The target is a response regulator from Panacibacter, or possibly one domain of it. The site is a helical face with neighboring loops and a short piece of strand, and the binder is a 67-residue minibinder. All structures here are predicted, and every verdict on binding is computed from them rather than measured.

Target sequence: MSTNSRQVRSCLIDDDFIHQFGMKRMIQRYQPSEGVIEFSNGLDAINFFKTPHSDSEIPELIFLDINMPVMNGWEFMDEFVKIRSTIQKKIDIYILSSSTDSQDIQKAKSNPEITDYIVKPLTPDLLKNIFLSEKEKEQIH

Starting binder: PEISEEFLDFILDASPTERRLLVAYYLKTAAARGLVSRETYDRLRGADPAGLKRILREMRREVRRAR

Predicted structure:
Amino acid sequence: MSTNSRQVRSCLIDDDFIHQFGMKRMIQRYQPSEGVIEFSNGLDAINFFKTPHSDSEIPELIFLDINMPVMNGWEFMDEFVKIRSTIQKKIDIYILSSSTDSQDIQKAKSNPEITDYIVKPLTPDLLKNIFLSEKEKEQIH
Amino acid sequence: PEISEEFLDFILDASPTERRLLVAYYLKTAAARGLVSRETYDRLRGADPAGLKRILREMRREVRRAR
């Protein structure tokens, strides 16, 4: 019996309107029936994850920008790690950043809750591969 | 190529209003990494809607010819 492929729900955490717009349109191209959860800073995002939600309300993918006001992406990760054990769902977190600084990349690689560090731009090609990988992983075995 | 064929298709499939925002997204992110020549940046940023579409179509033809 094959497992049903399921839509992959995404969350965007980025304060930049142009980045939010471009990302949302690309995600909607590959996940048209799933809503995209959007936050303009880490504080609003972490408060969402601290509130009880049904499994279907929790996103499977987070695209997290680093440079944001109020609570930046690293501060969000620090808080997320503290509450991660209360969330019973696998969540892949992708850092999106303009930085190629080896310290930023190393910092992301040292955190087991971070799936990958992506230097902007995130392109339709790369996003397509991310969604294909998630769907294939769920269907294999 | 400076912009992949799939990304060019994505931008060209958009409405004229959304196309300009998608180009802005690309230029903002790619220019920070030096992936776009100054000439390409200036052409895309300075074009009116009809000119933008023409430039993007030419870029797509060039990418297709290089394959």

Replacements always refer to the binder, and each variant is made from the best design so far and compared with it.

What happens with E6->W + D13->Q + A30->F? The calculation strongly disfavors it. Originally, binder E6 hydrogen-bonds to target Y30, binder D13 forms a salt bridge with target R29, and binder A30 grazes target P121. The variant cannot be placed on the target reliably, so its contacts are unknown and no single replacement can be blamed.

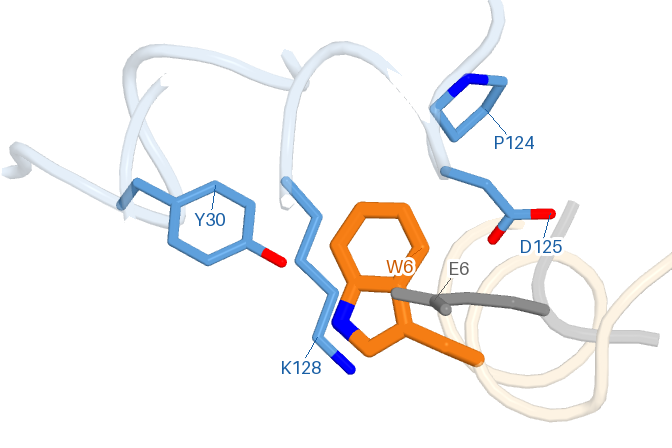
E6->W near target Y30, P124 and D125, with the old side chain gray, the new one orange and target residues blue. Only one of the repeated predictions is pictured each time, with dashes for its possible hydrogen bonds; only those that persist from model to model count as bonds in the text.

How does L22->I fare in the binder's second helix? It is predicted to weaken binding. Leucine rests against target F21, whereas isoleucine hardly reaches it, and binder A24 loses target I18. Branching nearer the backbone probably fits this aromatic surface less well.

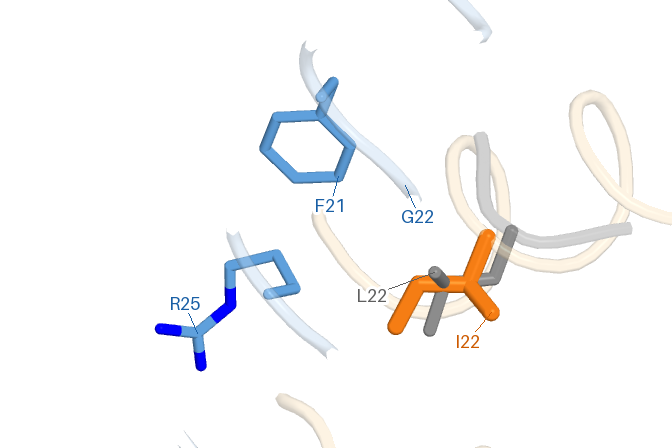
L22->I with target F21, G22 and R25.

What does F10->Q do in the first helix? The predicted effect is strongly negative. The phenylalanine lies among target R25, M26, R29 and P124. Glutamine keeps R29 and hydrogen-bonds to the backbone of R25, but gives up M26 and P124. A polar bond seems a poor trade for that nonpolar packing.

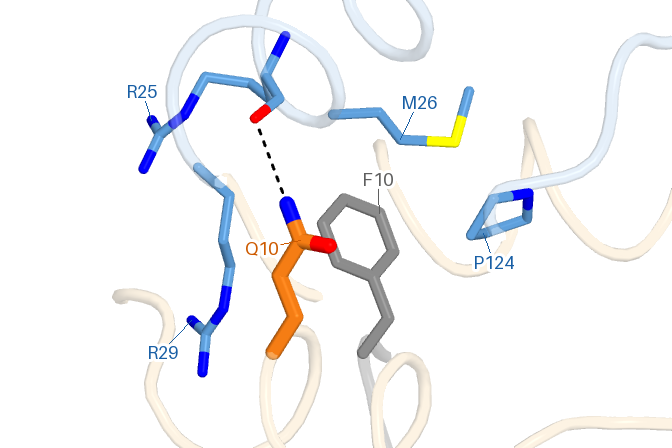
F10->Q with target R25, M26, R29 and P124.

Where does L22->A + Y25->F + K28->R lead? This variant is expected to be a weaker binder. Alanine only brushes target F21. Phenylalanine keeps the tyrosine's packing but lacks the hydroxyl that bonds to the backbone of target L122. Arginine preserves the salt bridge to target D16 and adds contact with target I18. Either loss could matter.

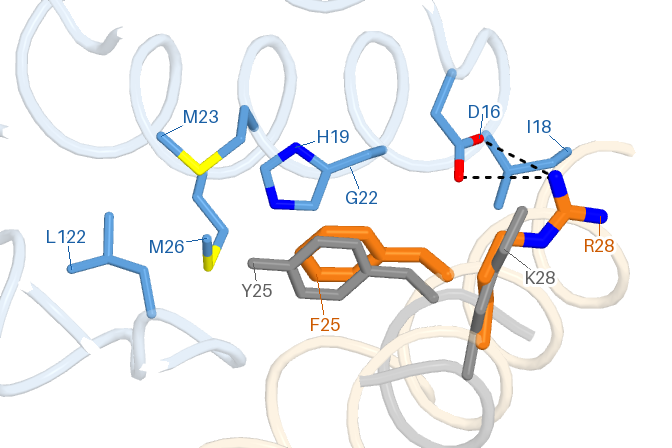
Y25->F + K28->R with target D16, I18, H19, M26 and L122.

What follows from adding a hydroxyl with F7->Y? The calculation disfavors it. Both rings sit against target T123 and P124, so the local contacts do not explain the result, although binder A24 loses target I18 elsewhere.

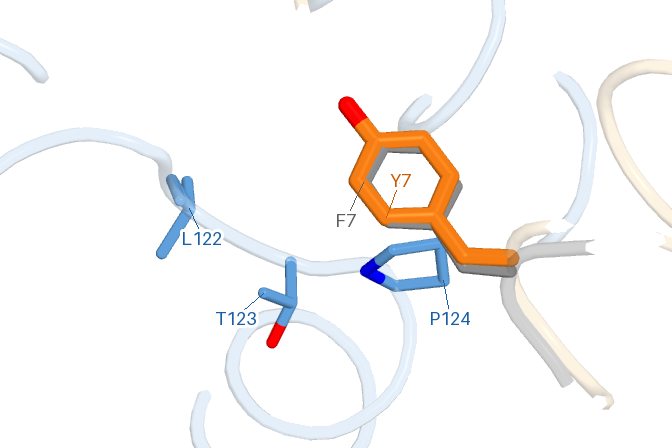
F7->Y with target L122, T123 and P124.

What about shortening an acid in the second helix with E18->D? This is predicted to strengthen binding, and it becomes the best design so far. Aspartate keeps the contact with target F21 and the salt bridge to target R25, and now also lies against R25. The shorter side chain may hold the charge pair more snugly.

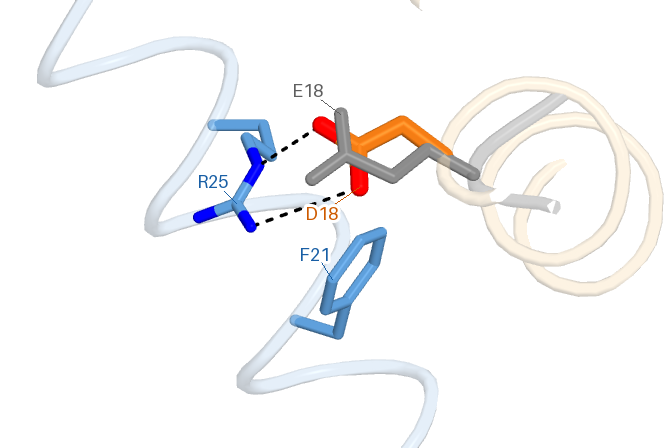
E18->D with target F21 and R25.

How does F7->Y + L21->F + A24->K compare? The predicted effect is negative. The binder's new phenylalanine spreads beyond target F21 to F17 and I18, while the tyrosine and lysine keep their predecessors' partners. Binder K28 loses target I18. Since F7->Y was already disfavored alone, the other replacements are hard to judge.

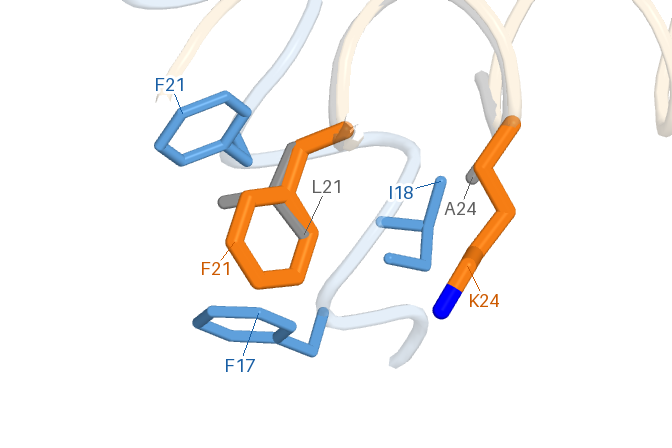
L21->F + A24->K with target F17, I18 and F21.

What comes of reversing a charge in the third helix with E39->R? It is predicted to be neutral and is not kept. Neither side chain has a lasting contact with the target, which probably explains the indifference.

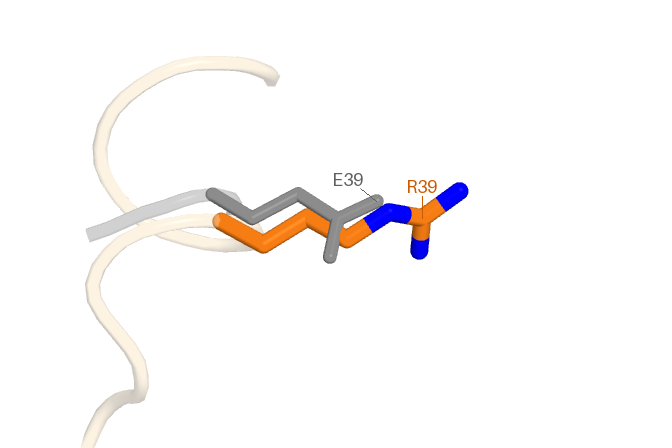
E39->R, with no target residue near enough to draw.

How does the second helix respond to L21->I? The replacement is predicted to be deleterious. Isoleucine keeps target F21 and adds target R25, but contacts shift around it. Binder F10 trades target R25 for Y30, binder D18 loses target F21, and binder E6 loses its bond to target Y30. The new shape may unsettle its neighbors.

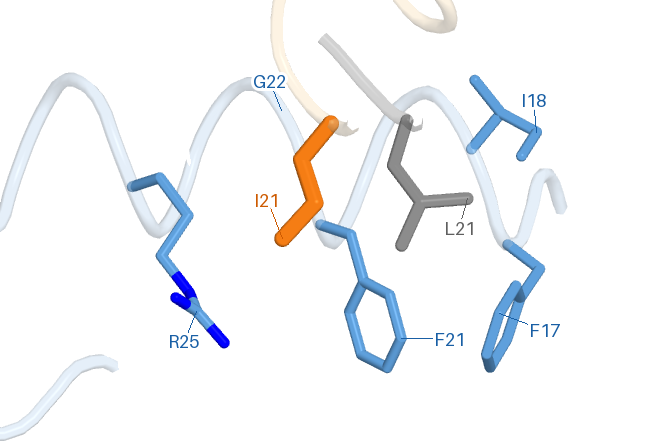
L21->I with target F17, I18, F21 and R25.

And Y25->I, in the same helix? This variant is expected to be a much weaker binder. Tyrosine lies across target I18, H19, G22 and M26 and bonds to the backbone of target L122. Isoleucine retains only I18. Glycine has no side chain, so G22 likely leaves a hollow that a long, flat ring can cover.

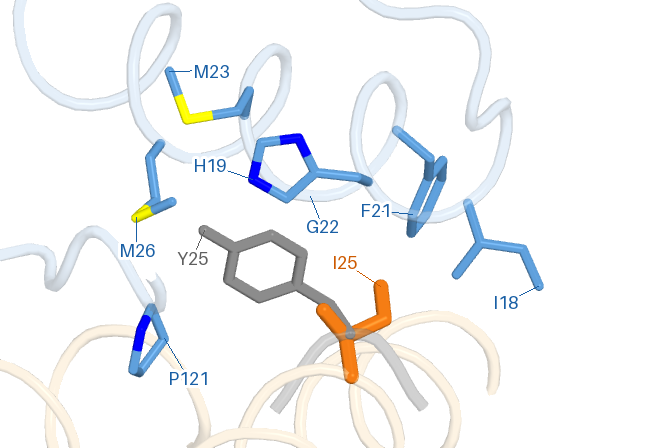
Y25->I with target I18, H19, G22 and M26.

What is the effect of E6->H + D13->S + T29->M? It is predicted to weaken binding greatly. Histidine replaces a like-charge pairing with target D125 by a hydrogen bond, but drops the bond to target Y30. Serine reduces the salt bridge with target R29 to a hydrogen bond, and methionine keeps target P121 but loses K120. The missing salt bridge is one plausible cause among several.

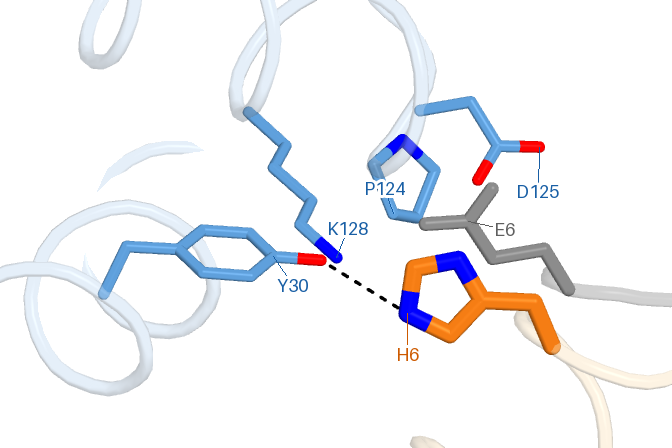
E6->H with target Y30, P124 and D125.

What does E6->D do by itself? The calculation shows essentially no preference, and the best design so far stands. Aspartate exchanges the hydrogen bond to target Y30 for one to the backbone of target D125, whose negative charge remains close. The exchange appears roughly even.

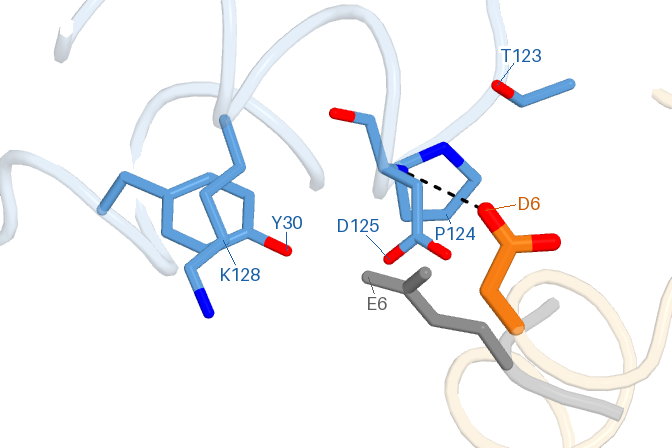
E6->D with target Y30, P124 and D125.

What about the combination E6->D + A24->L + R45->T? It is favored by the calculation, and all three replacements carry forward. Aspartate again bonds to the backbone of target D125, and here also touches P124. Leucine meets target I18 more lightly than alanine did, and binder position 45 stays off the interface. Binder F7 and Y26 gain contact with target P121. E6->D alone was predicted to be neutral, so the others probably contribute, though the contacts do not show how.

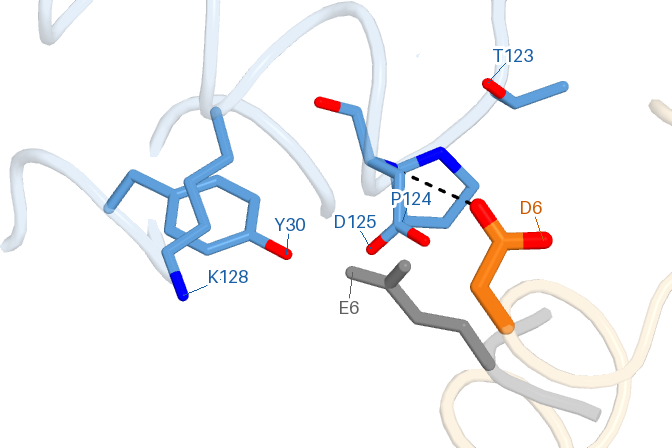
E6->D with target T123, P124 and D125.

How does L24->F + Y25->L + L35->A turn out? The predicted effect is large and negative. Phenylalanine makes fuller contact with target I18, and the alanine, in a binder loop, stays clear of the target as leucine did. Leucine at binder position 25 keeps target I18 and H19 but loses G22, M26 and the bond to L122. The resemblance to Y25->I makes this the likeliest cause.

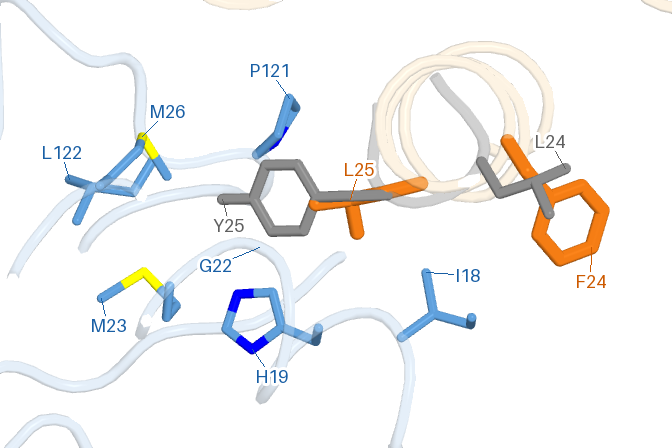
Y25->L + L24->F with target I18, H19, G22, M26 and L122.

What does R33->E do in the second helix? The variant is expected to be a weaker binder. Arginine lies along target V119 and hydrogen-bonds to the backbone of target K120, while glutamate merely skims target S98. An acid cannot donate a bond to a backbone carbonyl, which may account for the difference.

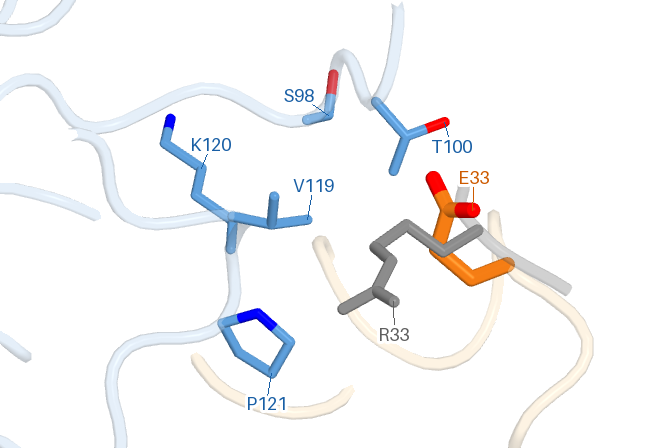
R33->E with target S98, V119 and K120.

What results from F7->I + L24->F + Y26->L? The calculation strongly disfavors it. Binder F7 runs along target P121, L122, T123 and P124, but isoleucine holds only T123. The new phenylalanine finds no consistent partner, and leucine loosens the tyrosine's contact with target P121. Binder Y25 also loses its bond to target L122. Packing thins along this stretch, though no replacement is isolated.

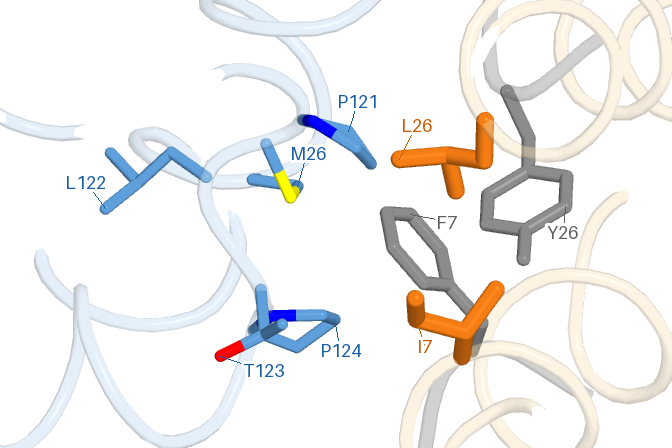
F7->I + Y26->L with target M26, P121, T123 and P124.

What does F7->M do along that stretch? It is predicted to be beneficial and is kept. Methionine retains target T123 and P124 while giving up P121 and L122, so broader contact is not the explanation. A flexible, unbranched side chain may settle here more easily than a ring or a branched one.

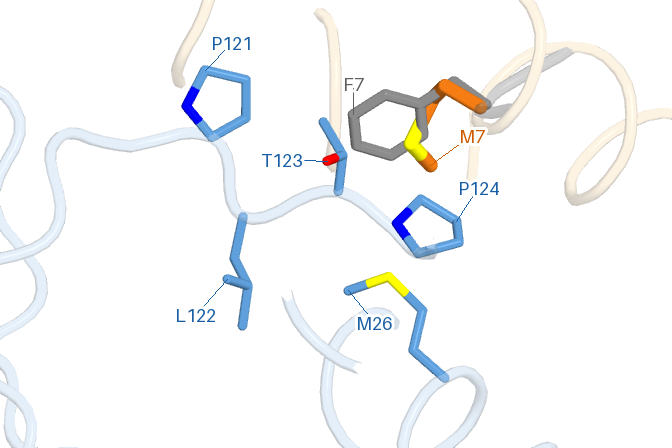
F7->M with target P121, L122, T123 and P124.

This last variant is the best overall, carrying E6->D + F7->M + E18->D + A24->L + R45->T. Its interface is confidently modelled, and it is expected to be a much stronger binder than the start.

Final binder: PEISEDMLDFILDASPTDRRLLVLYYLKTAAARGLVSRETYDRLTGADPAGLKRILREMRREVRRAR

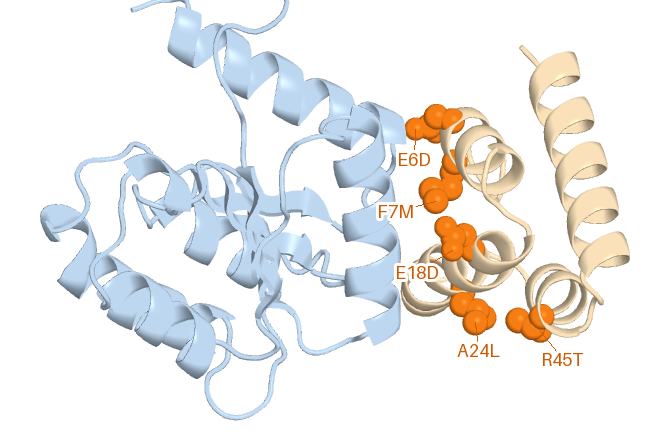
The final complex, with the target pale blue, the binder pale orange and side chains that differ from the start as orange spheres.

For this target, the predictions favor an aromatic core. Binder Y25 covers target I18, H19, G22 and M26 and bonds to the backbone of L122, while binder F10 sits among target R25, M26, R29 and P124. Beside them, the calculation prefers leucine to isoleucine at binder positions 21 and 22, against target F21, and methionine at binder position 7, against target T123 and P124.

Around that core, the favored design matches charges. Binder D18 pairs with target R25, where aspartate is preferred to glutamate. Binder D13 pairs with target R29 and binder K28 with target D16, although neither was changed alone. Binder R33 adds a bond to the backbone of target K120, and binder position 6 accepts either acid.

The predictions argue against a branched aliphatic side chain at binder position 25, glutamine at 10, tyrosine at 7 and glutamate at 33. They also suggest judging a side chain by its fit, since touching more of the target does not reliably improve predicted binding.